Interviewer: The target is a nuclear transport factor 2 family protein from Hanstruepera, or possibly one domain of it, and the starting design is a 79-residue minibinder.

Target: MTRILLLVAIIISSTAIGQTDETKNVQAAIDTFFEGFHKGDTVLMKTVMMGKFPTQSTYRNKEGKDIIQTGDSNDLLQAIAKRTADQKWDERLLDYVIKVDGNMASAWTPYEFWFNGNFSHCGVNSFQLFHDNGQWKIVYLIDSRRRSDCEANKG

Starting design: DELDEELAIRVRYIAQMQGPNGNKDELKQALKSLLKSTGDLSDDALKEANAIIDNFDADDEDAINEAAEKVKDAVKKHR

The predicted pose of the binder on its target:
Amino acid sequence: MTRILLLVAIIISSTAIGQTDETKNVQAAIDTFFEGFHKGDTVLMKTVMMGKFPTQSTYRNKEGKDIIQTGDSNDLLQAIAKRTADQKWDERLLDYVIKVDGNMASAWTPYEFWFNGNFSHCGVNSFQLFHDNGQWKIVYLIDSRRRSDCEANKG
Amino acid sequence: DELDEELAIRVRYIAQMQGPNGNKDELKQALKSLLKSTGDLSDDALKEANAIIDNFDADDEDAINEAAEKVKDAVKKHR
């Protein structure tokens, strides 16, 4: 009886810890990405990026048309590396909604972007990640952005 | 070796990040300082690119993207 109860407890604990740890590990990868983003540290950003991957950004133009733009992660890294010290980029994540399935994860992160202490825009990041040899790495990023109907500029 | 493309990317990101809640004159001066500090631009490229920066509508996402492409084209044309 005692050995059977210990095995059941180990299984339950391993399942709970494994699920909780992987959600936290995915969030930590996102936080590392934004730490590098905010500091202009592209070496740090690359530690949670799976090589070169596509990036996309969406908005609605003045004519009411929905637009999507496609670039890649090297374009983003160049912009980060070439930013001057007087250009303080501050992307504030408002929430994390993370789903993990084995070696794949997605992260939904509503955000506000502030430039030099002034509100700029809001939107949502949708990250896709792969568990690469014990490390979660971004393999795709799409965001939406808008300059109205944001929490920071309601009123 | 792709200076024109790198400049277009940086123009786009700076203008998008500052957005309409920023000071338009400060944005345009920051972009012109970026062009001046690049060091590899011909005088004709710099003149044309500065004119593009002076005249685009910084509140219009499409105008930002168009200005970035025009800067790329000006740099490429005067290489």

How does the binder sit?

Designer: Its helix 1 lies against the target's helical residues D75 to K82, with binder Y13 and M17 reaching the target's W89. Helix 4 and the preceding loop meet a more polar patch, including target Y59, K62, R145 and R147. All structures and binding effects here are computed predictions, not measurements.

Interviewer: Each trial is compared with the parent sequence, the best design so far. Would I14M with Q16L leave the binder holding the target any differently?

Designer: Yes, it is predicted to bind far more strongly, and both mutations are carried forward. In helix 1, M14 touches target Q87 as isoleucine did. L16 still rests on target R145, although its backbone hydrogen bond to R147 goes, as does binder E61's salt bridge to R147. Leucine may suit the nonpolar stem of R145, but neither mutation can take the credit alone.

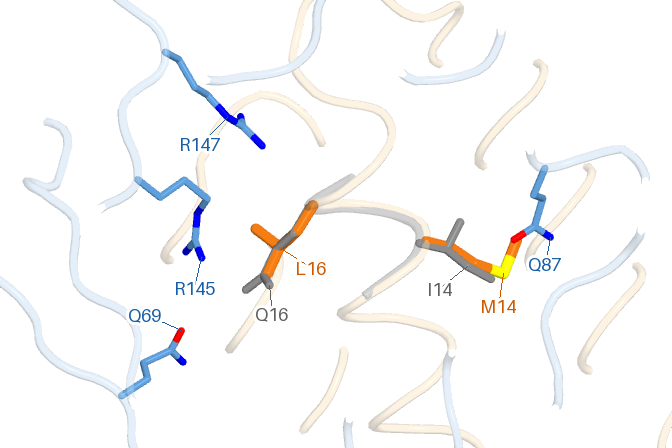
Q16L and I14M near target Q69, Q87, R145 and R147, with old side chains gray, new ones orange and target residues blue. These views use one predicted model apiece and draw its polar contacts as dashes; the text counts only contacts that most of the models share.

Interviewer: Tighter or looser binding after R10L and Y13M?

Designer: Looser, in the prediction. In helix 1, L10 touches target A79 and K82 but loses arginine's hydrogen bond to the K82 backbone. M13 keeps only A79, giving up target L76 and W89. A flexible methionine probably covers that hydrophobic patch less well than a ring.

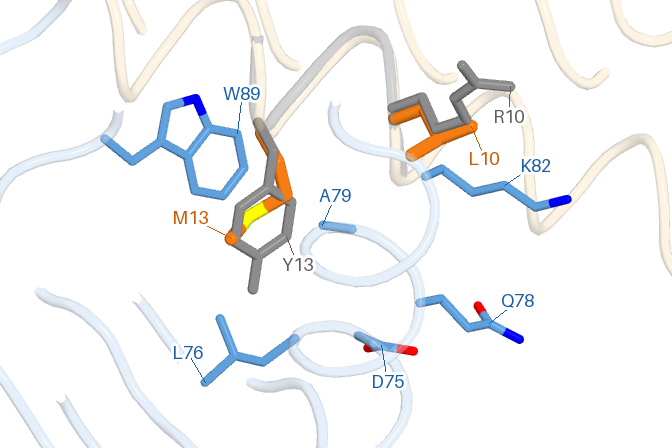
Y13M and R10L beside target L76, A79, K82 and W89.

Interviewer: What happens to binding in the L16A, E61T variant?

Designer: It likely falls a long way. Alanine trades leucine's packing on target R145 for a backbone hydrogen bond. In helix 4, threonine keeps target Y59 but loses the R145 salt bridge and the contact with R147. Both shorter side chains retreat from R145, which may explain the drop.

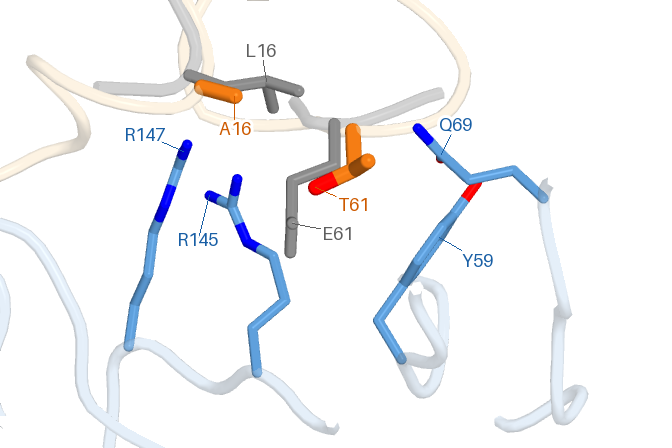
L16A and E61T with target Y59, R145 and R147.

Interviewer: Is binding worse or better with A15E and A58Y?

Designer: Far worse, by prediction. Both alanines, in helix 1 and the loop before helix 4, only graze target R147. The variant has no reliable pose, so crowding by the larger side chains is just a guess.

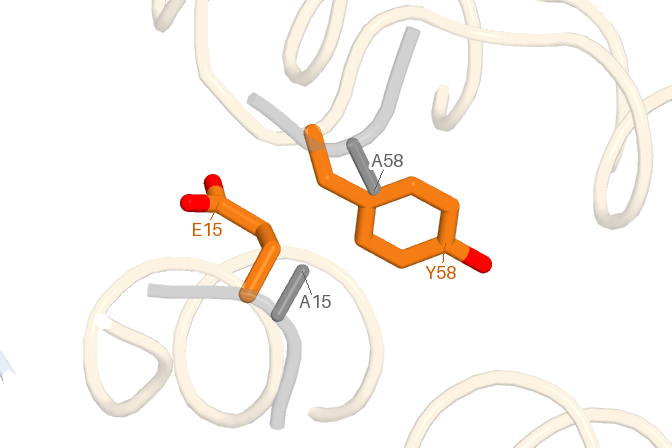
A15E and A58Y, with no target residue near enough to draw.

Interviewer: Is it true that D60W and I64D would leave binding unaffected?

Designer: No, predicted binding drops sharply. The loop residue D60 lies against target K62, while I64 in helix 4 brushes target R147. The variant cannot be placed with confidence. Removing an acid beside a lysine could hurt, as could putting a charge where isoleucine may support the binder's fold.

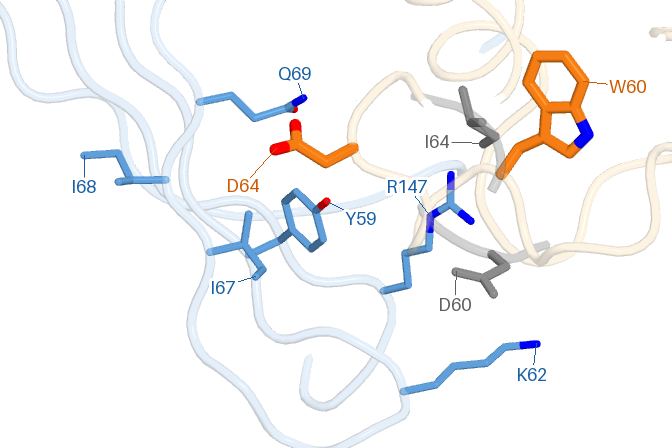
D60W and I64D laid onto the earlier design's pose, near target Y59, K62, I67 and R147.

Interviewer: Would Y13F with M14F change how the binder holds the target?

Designer: Yes, it is expected to bind far more weakly. F13 keeps tyrosine's contacts with target L76, A79 and W89, and F14 adds target F115 to Q87. Elsewhere, binder L16 leaves target R145 and the contacts around R147 rearrange. The missing hydroxyl or the added bulk could matter, but the contacts don't readily explain so large a loss.

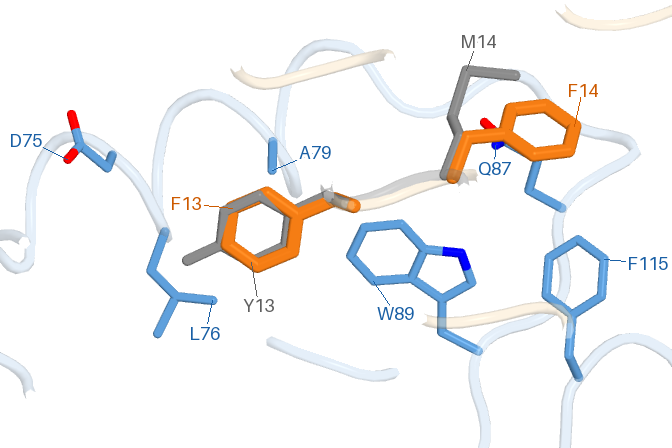
Y13F and M14F among target L76, A79, Q87, W89 and F115.

Interviewer: Tighter or looser after Y13V and K47I?

Designer: Much looser, the prediction says, with no trustworthy pose. Binder K47, in helix 3, has no lasting target contact, whereas Y13 spans target L76, A79 and W89. Valine's short reach is the likelier cause, though this trial doesn't isolate it.

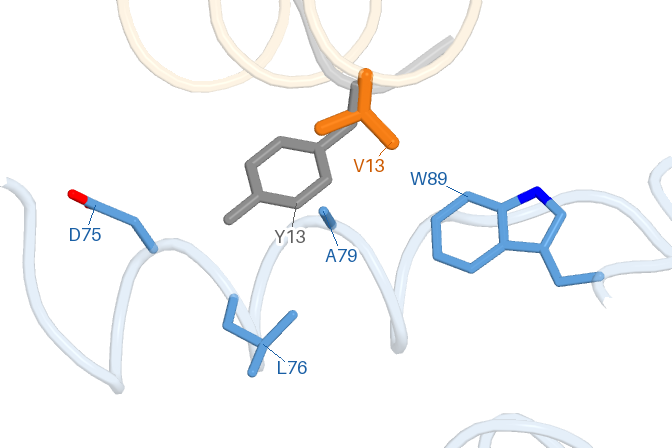
Y13V facing target D75, L76, A79 and W89.

Interviewer: What happens to binding with Q18N and E61Q?

Designer: It likely goes down steeply. In helix 1, Q18 lies on target F115 and makes a backbone hydrogen bond to S120, while asparagine hardly reaches either. Q61 keeps target Y59 but loses R147 and the R145 salt bridge. Glutamine is nearly glutamate's shape, so the missing charge is a plausible contributor.

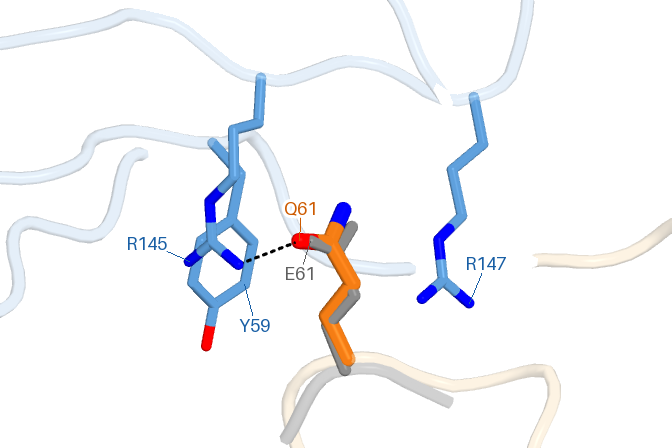
E61Q beside target Y59, R145 and R147.

Interviewer: Is binding worse or better with E6F and A15F?

Designer: It is predicted to be much worse, and the pose becomes uncertain. Early in helix 1, E6 touches target Q78 and pairs with K82, a salt bridge phenylalanine cannot make. A15, at the fringe of target R147, may also lack room for a ring.

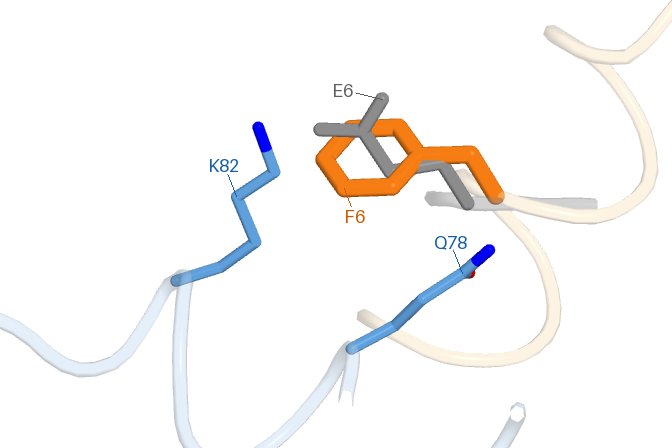
E6F next to target Q78 and K82.

Interviewer: Is it true that R10Q would leave binding unaffected?

Designer: No, predicted binding rises, and Q10 joins the parent sequence. Glutamine still lies against target K82, although arginine's hydrogen bond to that backbone goes. Binder E6 and I9 gain contacts with target Q78, while Y13 loses W89. The likely benefit is removing a positive charge from beside a lysine.

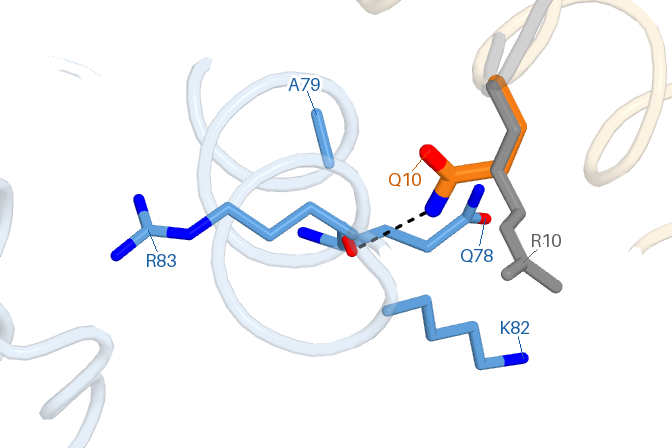
R10Q near target Q78, A79, K82 and R83.

Interviewer: Would L16Q with E61D make any difference?

Designer: Yes, modelled binding is weaker. Q16 only skims target R145 and its neighbours, where leucine sat against it. D61 keeps target Y59 and forms salt bridges with R145 and R147, but binder Q18 and D59 lose backbone hydrogen bonds. With the charge preserved, I suspect the loss of leucine, though aspartate's shorter reach could contribute.

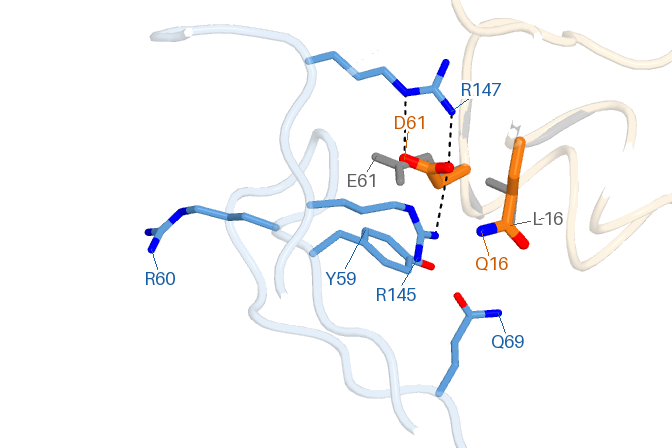
E61D and L16Q with target Y59, Q69, R145 and R147.

Interviewer: Tighter or looser after Y13D?

Designer: Far looser in the prediction, with no dependable pose. Here position 13 changes alone. Tyrosine covers target D75, L76 and A79, so aspartate probably both uncovers a nonpolar surface and brings a negative charge close to another.

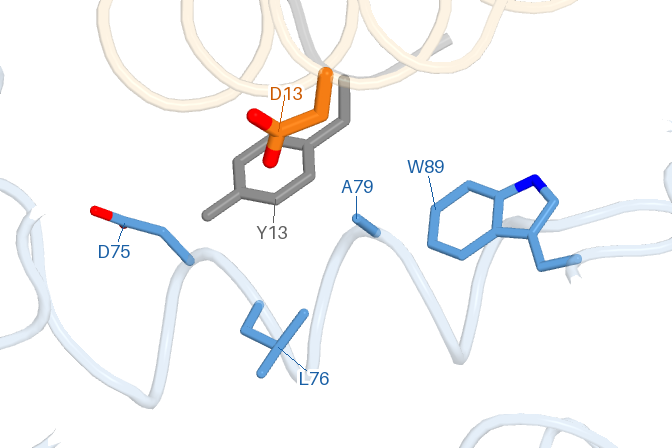
Y13D opposite target D75, L76, A79 and W89.

Interviewer: What happens to binding in the A58P, N65Y variant?

Designer: It likely goes up, and both mutations are kept. Alanine only grazed target R147, while P58 makes a backbone hydrogen bond to it and may stiffen the loop. In helix 4, Y65 replaces asparagine's hydrogen bonds to target Y59 and Q69 with packing, and hydrogen-bonds to R145. Binder R12 also gains a salt bridge with target D75, and Y13 regains W89. Either mutation, or both, could be responsible.

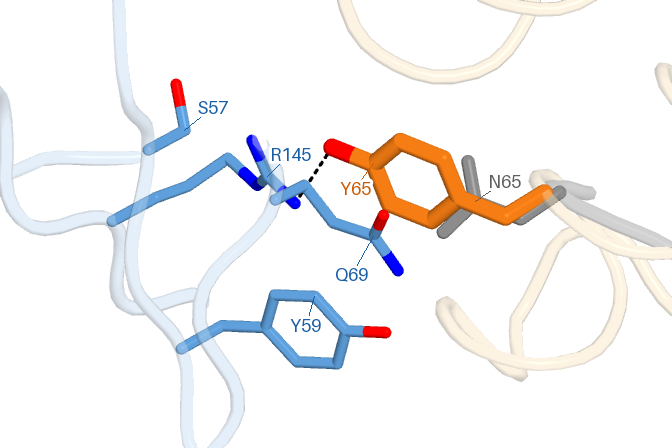
N65Y among target S57, Y59, Q69 and R145.

Interviewer: Is binding worse or better with I52V?

Designer: Neither; the prediction is about the same, so the parent sequence stays. This helix 3 position has no persistent target contact with either side chain, and trimming it seems tolerated.

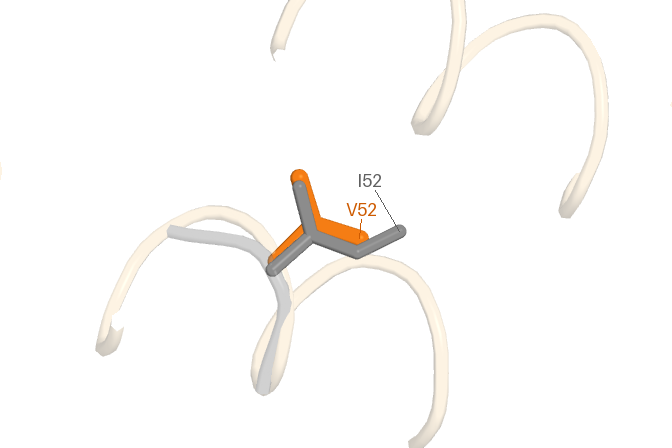
I52V, with no target residue within drawing range.

Interviewer: Is it true that Q10R and Y65I would leave binding unaffected?

Designer: No, it is expected to drop. R10 hydrogen-bonds to the backbone of target K82 instead of Q78, and restores the neighbouring positive charges. Binder E6 and I9 lose contacts with Q78, and R12 loses its bridge to target D75. I65 still touches target Y59 and Q69 but has no hydroxyl for R145. Both mutations could contribute.

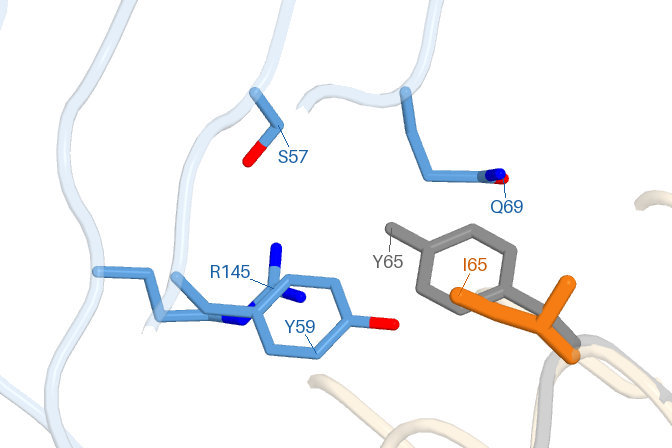
Y65I with target S57, Y59, Q69 and R145.

Interviewer: Would Q18P with A51E alter binding?

Designer: No, predicted binding is essentially the same, and neither is kept. Proline loses the backbone hydrogen bond to target S120 but stays on F115, which binder M17 now touches too. Position 51, in helix 3, stays clear of the target. That hydrogen bond therefore looks dispensable, at least while F115 remains covered.

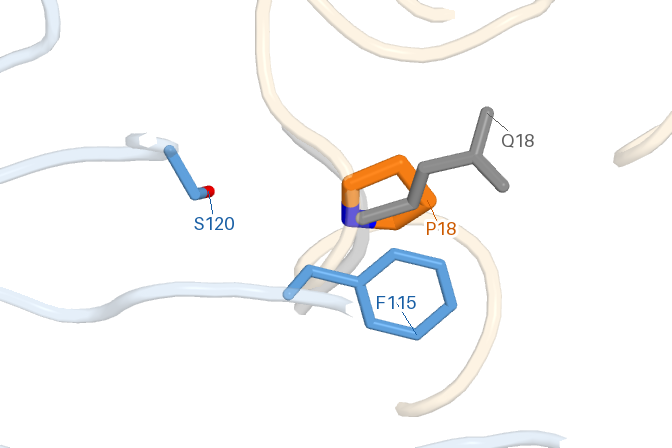
Q18P beside target F115 and S120.

Interviewer: Tighter or looser after D73E?

Designer: Neither, really, according to the prediction, so D73 stays. The mutation preserves the charge at a helix 4 position that makes no regular target contact before or after.

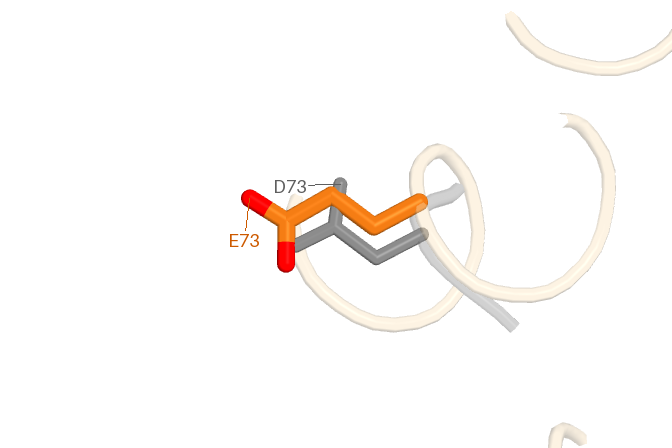
D73E, with no target residue close enough to show.

Interviewer: What happens to binding with D62N and Y65P?

Designer: It likely drops a great deal, and the pose shifts. Binder D62 hydrogen-bonds to target Y59 and N61, but asparagine holds neither. P65 loses target Y59 and R145 and scarcely meets Q69. Proline may also distort helix 4, since it cannot donate a backbone hydrogen bond. Even helix 1 is affected, with Y13 leaving target W89.

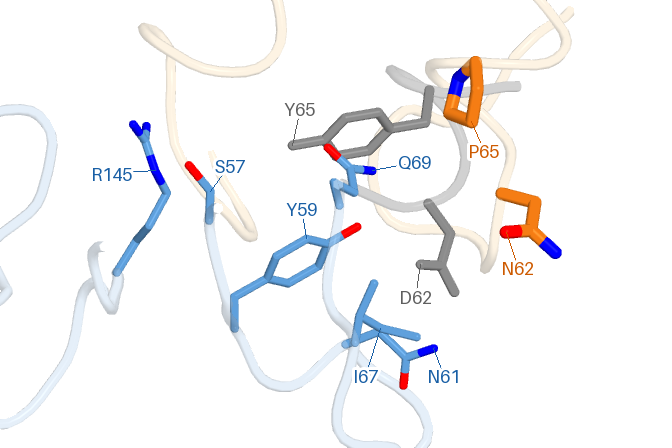
Y65P and D62N near target Y59, N61, Q69 and R145.

Interviewer: Is binding worse or better with Q18P and N23D?

Designer: Neither; it is predicted to be about unchanged, and the parent sequence stands. Again P18 keeps target F115 without the S120 hydrogen bond, and binder M17 gains F115. The loop position 23 has no stable target contact as either residue.

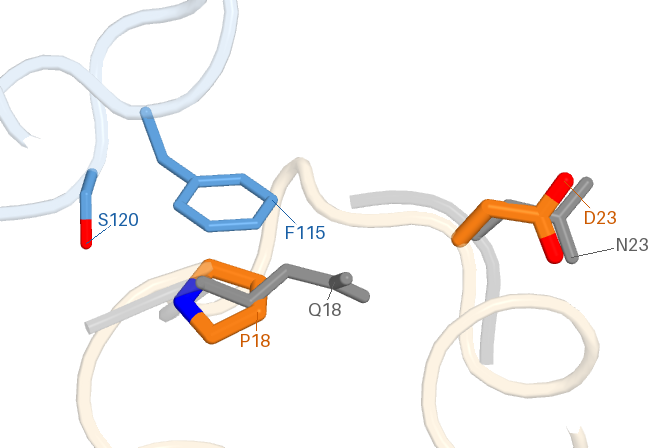
Q18P and N23D, shown with target F115 and S120.

Interviewer: Which design comes out best overall?

Designer: The one carrying R10Q, I14M, Q16L, A58P and N65Y. It is predicted to bind far better than the start, with a confidently modelled interface.

Final design: DELDEELAIQVRYMALMQGPNGNKDELKQALKSLLKSTGDLSDDALKEANAIIDNFDPDDEDAIYEAAEKVKDAVKKHR

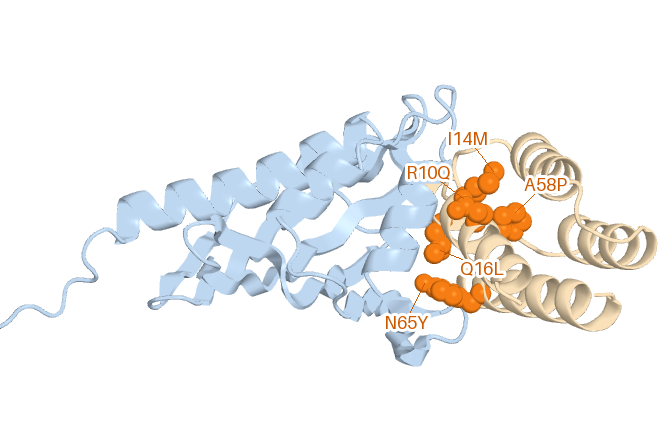
The whole final complex, with the target pale blue, the binder pale orange and side chains that differ from the start as orange spheres.

Interviewer: So what does this target want from a binder?

Designer: In helix 1, the predictions favor tyrosine at 13 over target L76, A79 and W89. Every variant replacing it fares worse, although only aspartate is tried alone. They favor neutral glutamine at 10 beside target K82, and methionine at 14 together with leucine at 16, the latter against target R145. Binder E6 pairs with target K82, R12 pairs with D75, and M17 covers W89 and F113, though 12 and 17 are never varied. Position 18 takes glutamine or proline against target F115.

Across the rest of the interface, they favor an acid at 61 for target R145, aspartate at 62 for Y59 and N61, and proline at 58 together with tyrosine at 65, which both packs and hydrogen-bonds.

They disfavor a positive charge at 10, an acid at 13 and, with less certainty because the mutations come in pairs, large side chains at 15, proline at 65 and losing the acids at 6 and 60 to 62. The mutations away from the interface at 23, 51, 52 and 73 bring no predicted gain.